# Editing a two-helix minibinder against a purple acid phosphatase N-terminal domain

The binder covers a surface made of strands and the loops beside them. It belongs to the target, the purple acid phosphatase N-terminal domain-containing protein from Candidatus Taylorbacteria, possibly one domain of a longer chain.

Target sequence: MSTEVFSSTTNSATIQWLTNEPARSRILYSTTYPFVYDFAATVADPLPFDLMQEVILANLNPNTAYFYVRESTDLTNNVQLTTARTFRTGQ

The greasy part of that surface is the target's Val5, Trp17, Leu18 and Met52, continuing into a loop with Pro46, Leu47, Pro48, Phe49 and Leu51. Acids punctuate it: Asp45, Asp50 and Glu54. Polar Gln16, Thr19 and Asn20 lie along the strand and loop around Leu18.

The starting binder is a minibinder of 73 residues that lays two helices across this surface.

Starting binder: MKPKHRRRFDELFRRYRKIKRPMEKEYYRRLRSGRYRSEEEVIEELDEEHPEPRRELDREVREFRRRLEEDER

Computed backbone of the complex, before any changes:
């Protein structure tokens, strides 16, 4: 079940979502498709192990397509990843 | 997401930011201090200092998620 809310500007994006259990979360993102995890940039939610996740991607290029994946890690180190999603920054 | 759910989502995140932003700043300050053995110890201490508002928010978030799953079938 998707609980994601997404917004973006010409040079940033904000991704918010909820988890069922406390999690440590980050976003992996790139301009490359197909998505390659080892080459993706990452930004972590700064406070670990809560139910509400928020990541801000900053300093993005305008009018550019990006792909991103949400990563969540629970207290027992089980990692969950979404499929890649895409957006294009404004302008 | 339906508009009623989106309004509730935004409300929960506003309350979350009010509770968590001071905790995030304090979390990193304590972590950098070197006075703690682990990040878990810092998190546990911060939870104890503000348990009621955080616990109430957690319950409301779990309830919201449940309702969202029921309505988005």
């Amino acid at each position: 079940m998707s609980t994601e809310v997404f917004s973006s500007t010409t040079n940033s994006a904000t991704i918010q979502w909820l988890t069922n259990e406390p999690a440590r979360s980050r976003i992996l993102y790139s301009t490359t498709y197909p998505f390659v995890y080892d080459f993706a940039a990452t930004v972590a939610d700064p406070l670990p192990f809560d139910l509400m996740q928020e990541v801000i991607l900053a300093n993005l290029n305008p009018n550019t397509a990006y792909f991103y994946v949400r990563e969540s890690t629970d207290l027992t180190n089980n990692v969950q990843l979404t499929t890649a999603r895409t957006f294009r920054t404004g302008q | 997401m339906k508009p009623k759910h989106r309004r509730r989502f935004d409300e929960l995140f506003r309350r979350y930011r009010k509770i968590k932003r001071p905790m995030e700043k304090e979390y990193y300050r304590r972590l950098r201090s070197g006075r703690y053995r682990s990040e878990e110890e810092v998190i546990e201490e911060l939870d104890e200092e503000h348990p009621e508002p955080r616990r109430e928010l957690d319950r409301e978030v779990r309830e919201f998620r449940r309702r969202l799953e029921e309505d988005e079938r």

Helix 1 supplies Phe9, Leu12, Phe13, Tyr16, Arg17 and Lys20; helix 2 supplies Val61, Arg62, Phe64 and Arg65, among others.

None of these effects has been tested experimentally: the structures and the outcomes alike are computed, model-based predictions. Each mutant is compared with the reference, meaning the best design so far.

## 1. Y16D

Tyr16 sits mid-helix 1. In the reference it hydrogen-bonds to the target's Asp50 and to the backbone of Met52, and rests against both residues. The edit swaps this large aromatic for a short acid.

The mutant ranks worse, so the reference stays. Asp16 still touches Met52 but now sits near Asp50, acid beside acid. That repulsion is a likely reason, and a new hydrogen bond from the binder's Lys20 to the Met52 backbone does not make up for it.

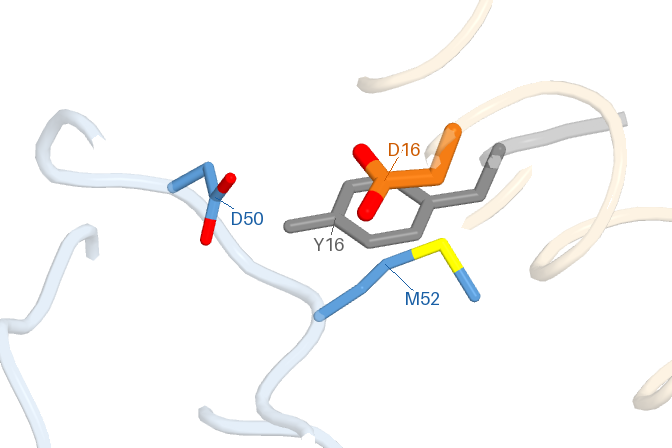
Close-up of Y16D, with the old side chain in gray, the new one in orange and the target's Asp50 and Met52 in blue. Only one of the repeated predictions is pictured each time, with dashes for its possible hydrogen bonds; the text goes by what most predictions agree on, which may be fewer bonds.

## 2. R6I

Arg6, near the start of helix 1, lies against the target's Val5. The edit replaces a long charged side chain with a compact greasy one.

Predicted affinity is essentially unchanged, and the reference is kept. Ile6 makes no lasting contact with the target, so the Arg6 contact probably contributes little.

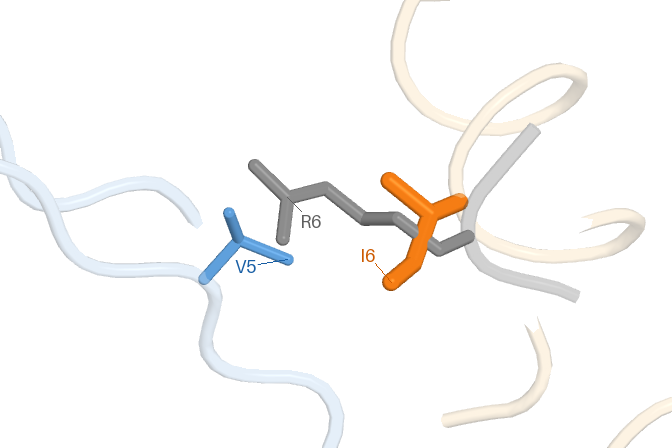
Close-up of R6I, with the target's Val5 drawn.

## 3. M1L, E24L and L57P

Three edits arrive together. Met1, in the loop before helix 1, touches the target's Val5; Glu24 in helix 1 touches Pro46; Leu57 in helix 2 touches Met52.

The combination is predicted to be severely damaging, and the reference stands. The model no longer places this binder with confidence, so there are no new contacts to interpret. Proline fits poorly inside a helix, which makes L57P a natural suspect, but the trial cannot separate it from the other two.

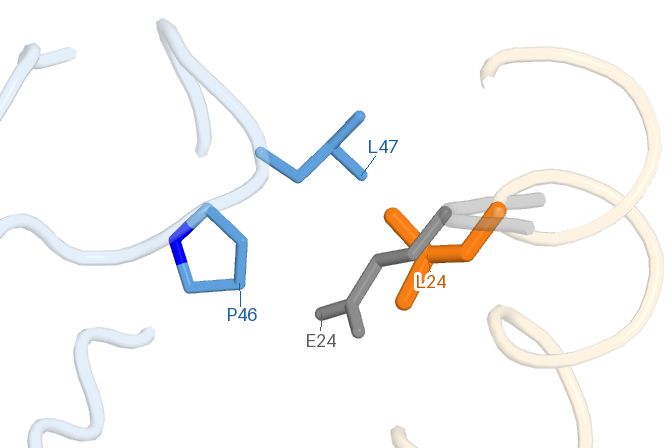
Close-up of E24L, with the mutant laid onto the earlier design's pose and the target's Pro46 and Leu47 drawn.

## 4. F13I

Phe13, on helix 1, spans much of the strand surface, touching the target's Gln16, Leu18, Met52, Gln53 and Glu54. The edit trades the aromatic ring for a smaller branched side chain.

The edit is expected to hurt, and the reference does not change. Ile13 reaches only Gln16 and Met52, and the binder's Tyr16 loses its hydrogen bond to the Met52 backbone. The binder's Ile43 picks up Phe49, without rescuing the ranking. The smaller side chain probably covers too little of this surface.

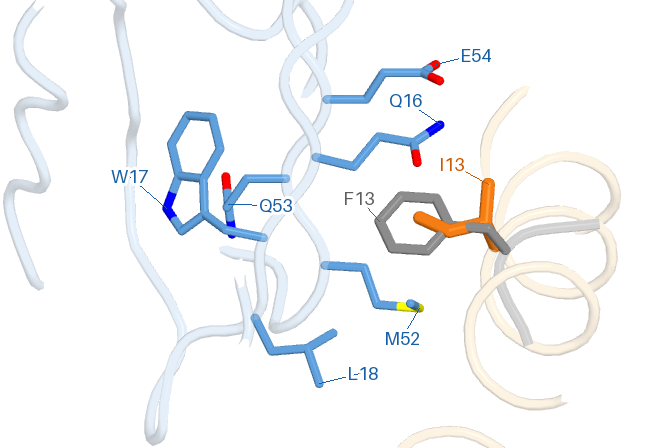
Close-up of F13I, with the target's Gln16, Trp17, Leu18, Met52, Gln53 and Glu54 drawn.

## 5. I43M, L68M and E72R

All three edits are in helix 2. Ile43 touches the target's Pro48, Leu68 only grazes the target's Met1 and Thr3, and Glu72 lies against that same Met1.

The set is predicted to be neutral, so the reference remains. Met43 shifts to the target's Leu47 and Phe49, Met68 still grazes Thr3, and Arg72 stays on the target's Met1. Swapping one greasy side chain for another at 43 probably preserves the character of that contact, and reversing the charge at 72 brings no visible penalty in this company.

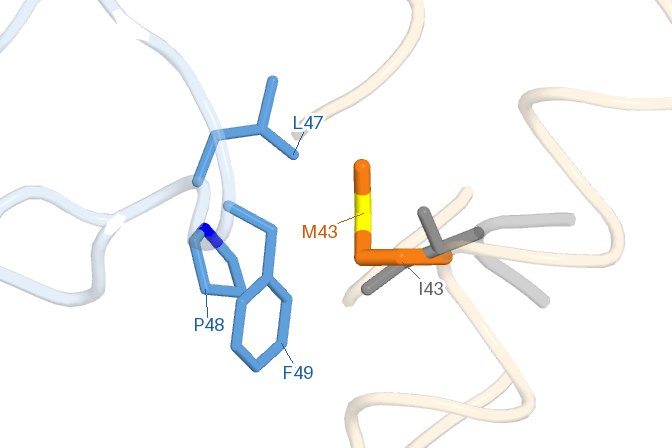
Close-up of I43M, with the target's Leu47, Pro48 and Phe49 drawn.

## 6. L68M

Here the helix 2 edit at 68 is tried alone. Leu68 makes only slight contact with the target's Met1 and Thr3.

On its own it is tolerated, with no real shift in rank, and it is not carried forward. Met68 settles more firmly on Thr3. Elsewhere the binder's Glu40 forms a salt bridge with the target's Arg24 and the binder's Ile43 reaches Phe49, while Glu72 lets go of the target's Met1. This edge of the interface seems able to rearrange at little predicted cost.

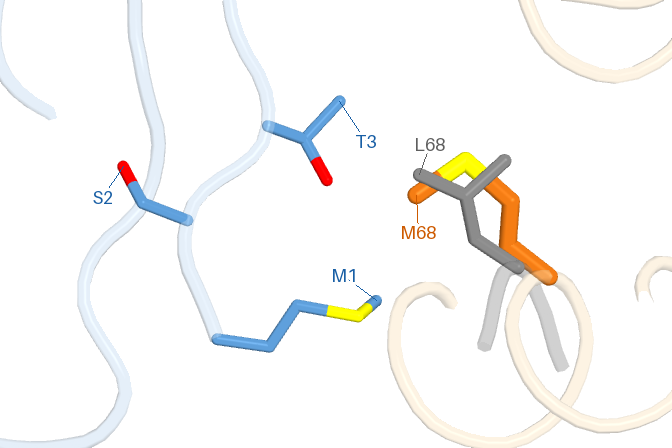
Close-up of L68M, with the target's Met1, Ser2 and Thr3 drawn.

## 7. L12Y

Leu12, in helix 1, has one target contact, Met52. The edit puts a larger, partly polar aromatic in its place.

This mutant ranks far worse, and the reference holds. The confident placement is lost, so no contacts can be read. Tyrosine's extra bulk may simply not fit here.

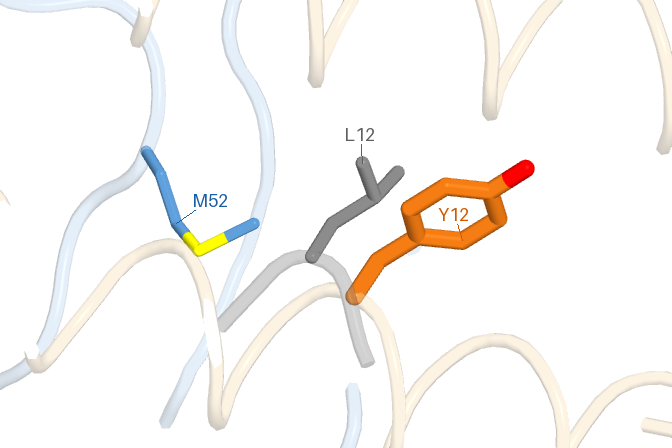
Close-up of L12Y, with the target's Met52 drawn.

## 8. F9M and L12A

Two helix 1 positions change at once. Phe9 covers the target's Val5, Gln16 and Leu18, and Leu12 again touches Met52.

The pair is predicted to be strongly deleterious, leaving the reference in place. Once more the model finds no trustworthy arrangement. L12A removes greasy bulk and F9M removes an aromatic ring, either of which may be the trouble, but this mutant alone cannot say which matters more.

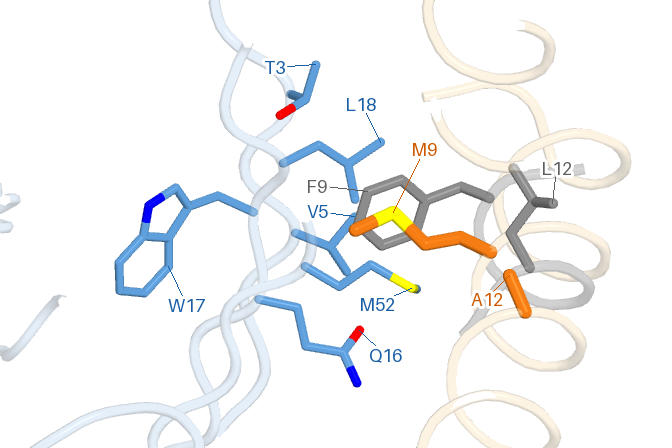
Close-up of F9M and L12A, with the target's Thr3, Val5, Gln16, Trp17, Leu18 and Met52 drawn.

## 9. F9M

The same edit at 9 now comes without the change at 12. Phe9 starts from its contacts with the target's Val5, Gln16 and Leu18.

Predicted affinity stays level, and the reference is retained. Met9 keeps all three contacts and adds Trp17, while the binder's Met1 reaches Thr3. A long, flexible, greasy side chain seems an adequate substitute. The comparison also points to L12A as what tips the previous pair into failure.

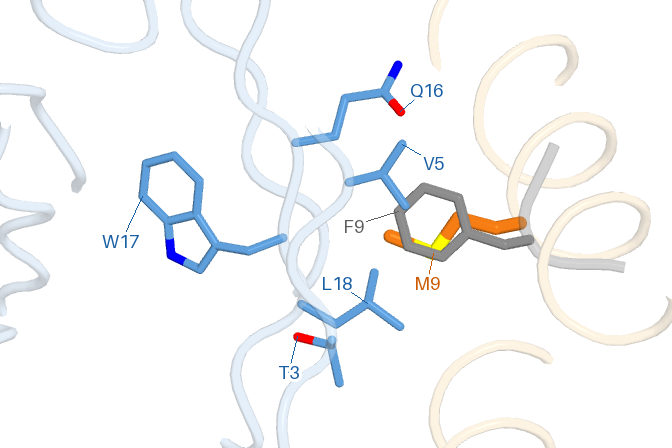
Close-up of F9M, with the target's Thr3, Val5, Gln16, Trp17 and Leu18 drawn.

## 10. F9V, Y27L and V61L

Phe9 is edited again, along with Tyr27 in helix 1, which touches the target's Leu47 and Pro48, and Val61 in helix 2, which touches Leu18, Leu51 and Met52.

The triple mutant ranks far worse, and the reference survives. No confident complex emerges. Valine is much smaller than phenylalanine or methionine, so lost coverage at 9 may contribute, but the three edits cannot be told apart.

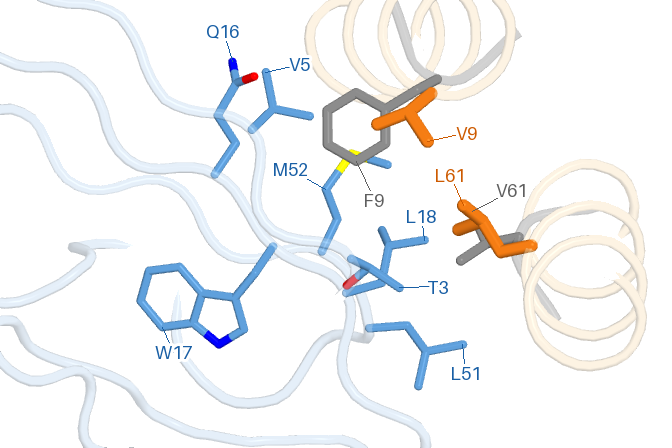
Close-up of V61L and F9V, with the target's Thr3, Val5, Gln16, Trp17, Leu18, Leu51 and Met52 drawn.

## 11. R62F and R65V

Two helix 2 arginines become greasy. Arg62 hydrogen-bonds to the backbone of the target's Asn20 and lies on Leu51. Arg65 touches Leu18, Thr19 and Asn20, and hydrogen-bonds to Asn20.

Predicted affinity is lower, so the reference stays put. Phe62 keeps Leu51 and Val65 keeps Leu18, but both hydrogen bonds go. Losing the two together is a plausible cause, with the share of each edit unknown.

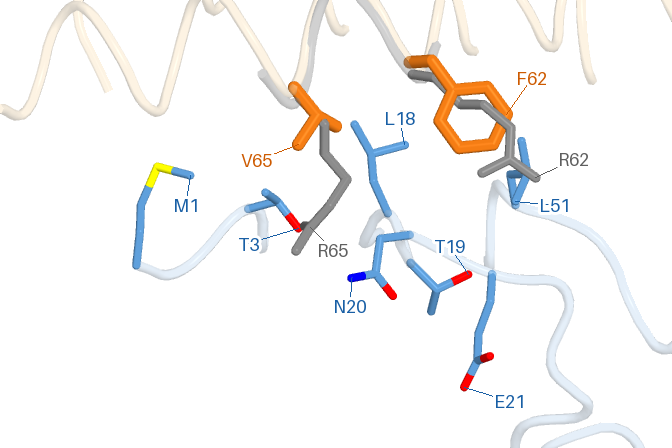
Close-up of R65V and R62F, with the target's Met1, Thr3, Leu18, Thr19, Asn20, Glu21 and Leu51 drawn.

## 12. E39F

Glu39, near the start of helix 2, forms a salt bridge with the target's Arg24. The edit gives up that charge for an aromatic ring.

The result is predicted to be neutral, and the reference continues. Phe39 lies against the target's Arg24, Pro48 and Phe49. The new greasy contact probably offsets the lost charge pairing.

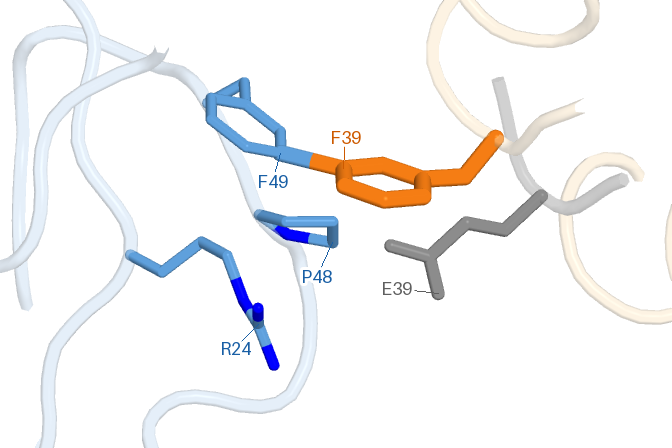
Close-up of E39F, with the target's Arg24, Pro48 and Phe49 drawn.

## 13. M1L, F64L and E69D

The binder's Met1 touches the target's Val5, Phe64 in helix 2 touches Leu18, and Glu69, also in helix 2, touches the target's Met1. All three change, each to a fairly similar residue.

The mutant is predicted to be damaging, and the reference is unchanged. Leu1 and Leu64 keep their partners, Asp69 only skims the target's Met1, and the binder's Phe13 loses Leu18. Slightly weaker coverage is possible, but these contacts do not clearly explain the drop or assign it to one edit.

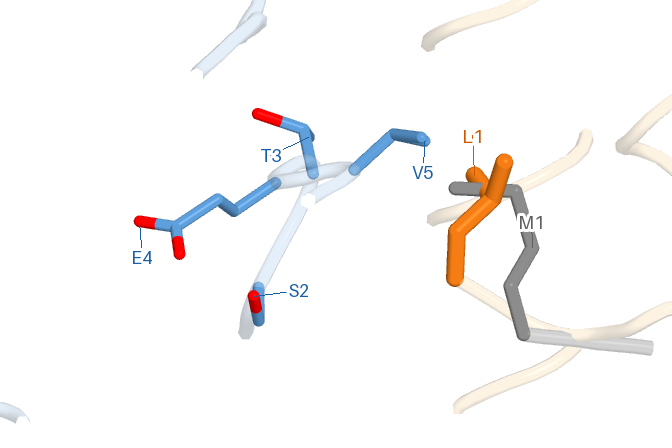
Close-up of M1L, with the target's Ser2, Thr3, Glu4 and Val5 drawn.

## 14. F13Y and R65M

Phe13 returns, this time gaining a hydroxyl, together with R65M in helix 2. Phe13 touches the target's Gln16, Leu18, Met52, Gln53 and Glu54; Arg65 touches Leu18, Thr19 and Asn20, with a hydrogen bond to Asn20.

The pair ranks better, and both edits are carried into a new reference. Tyr13 keeps every contact of the old ring and hydrogen-bonds to the backbone of Trp17 and Gln53. Met65 lies on the target's Met1, Leu18 and Thr19, without the bond to Asn20. An aromatic ring that can also hydrogen-bond plausibly suits this strand surface, though the trial does not separate the two edits.

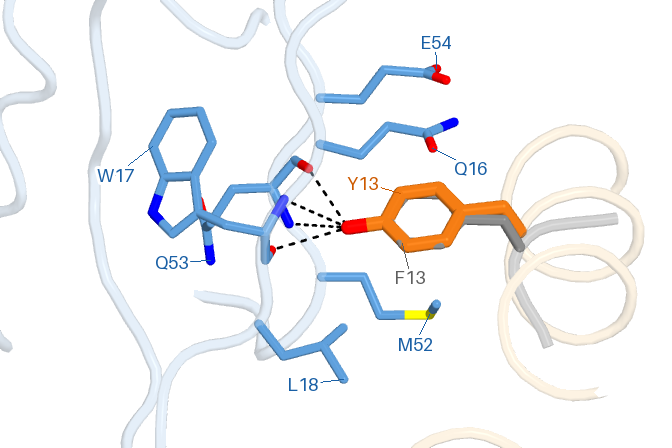
Close-up of F13Y, with the target's Gln16, Trp17, Leu18, Met52, Gln53 and Glu54 drawn.

## 15. F9W, P22K and D47R

Phe9 covers the target's Val5, Gln16 and Leu18. Pro22 in helix 1 and Asp47 in helix 2 have no steady target contact. They become tryptophan, lysine and arginine.

The combination is predicted to be advantageous, and all three edits join the reference. Trp9 spans the target's Thr3, Glu4, Val5, Gln16, Trp17 and Leu18, with a hydrogen bond to Gln16. Lys22 still touches nothing, and Arg47 just brushes Phe49. Around them, the binder's Met23 gains Pro48, Ile43 gains Pro46 and Glu72 hydrogen-bonds to Thr3, while Leu12 loses Met52, Tyr16 its bond to Asp50 and Glu24 its contact with Pro46. The larger aromatic surface at 9 is a likely contributor, but not an isolated one.

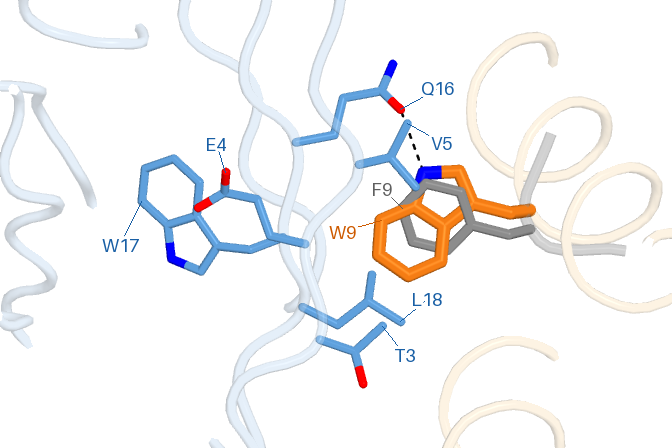
Close-up of F9W, with the target's Thr3, Glu4, Val5, Gln16, Trp17 and Leu18 drawn.

## 16. P51E

Pro51, in helix 2, has no steady contact with the target. The edit makes it glutamate.

This single edit ranks far better and becomes part of the reference. Glu51 touches nothing on the target either. The binder's Met1 gains Val5, and Tyr16 and Ile19 gain Phe49, while Tyr13 loses Leu18, Met23 loses Pro48 and Ile43 loses Pro46. These contacts do not account for so large a gain; one possibility is that glutamate suits a helix better than proline does.

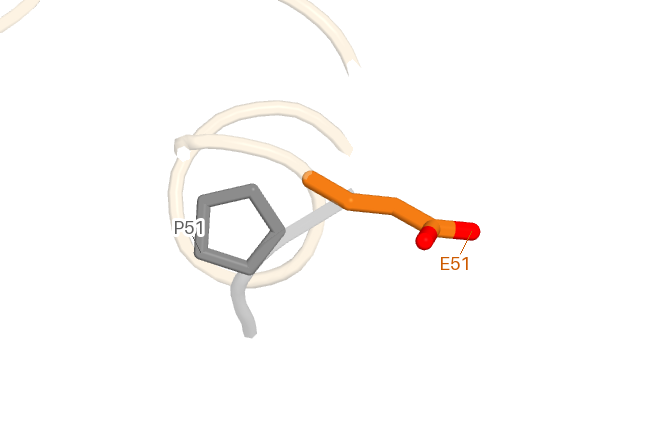
Close-up of P51E, where no target residue is close enough to be drawn.

## The final design

The last reference is the best of the series, ranking far better than the start. It carries F9W, F13Y, P22K, D47R, P51E and R65M.

Final binder: MKPKHRRRWDELYRRYRKIKRKMEKEYYRRLRSGRYRSEEEVIEELREEHEEPRRELDREVREFMRRLEEDER

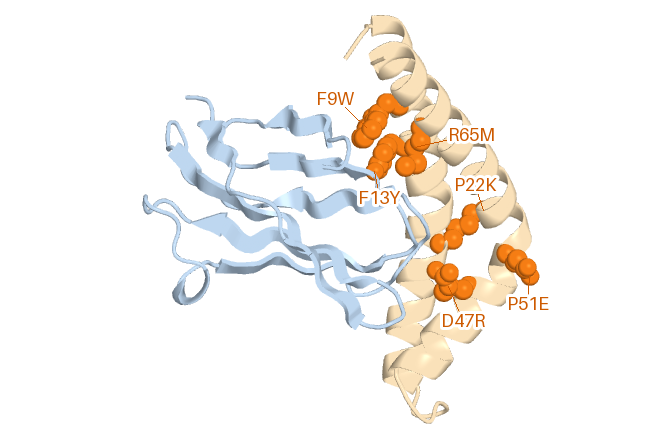
The whole final complex, with the target pale blue, the binder pale orange and the side chains that differ from the start shown as orange spheres.

## What this target wants from a binder

The predictions favor broad, greasy coverage of the strands from helix 1. Position 9 should be large: methionine holds level with phenylalanine, and tryptophan appears in a better-ranked combination. Position 13 favors an aromatic. Isoleucine alone ranks worse, while tyrosine, tested alongside R65M, keeps the coverage and adds hydrogen bonds to the target's backbone. Leucine at 12 is best left alone. Both replacements fail badly, even though its Met52 contact later disappears in a better-ranked design, so its role may lie partly outside the interface.

Near the target's Asp45, Asp50 and Glu54, the chemistry favors basic or neutral side chains. Y16D shows the predicted cost of adding an acid, whereas the tyrosine can lose its bond to Asp50 in a design that still improves. In the final model, the binder's Arg17 pairs with Glu54, Lys20 with Asp45, and Arg47 and Arg54 with Asp50, though none of these pairings is tested alone.

On helix 2, position 65 accepts methionine in a winning pair, so its hydrogen bond to Asn20 is not indispensable; replacing the arginines at 62 and 65 together with phenylalanine and valine is less promising. The edges at 6, 39 and 68 tolerate change and offer little predicted gain so far. Finally, P51E suggests checking prolines in the binder's helices even where they touch nothing: the largest predicted step comes from a residue outside the interface.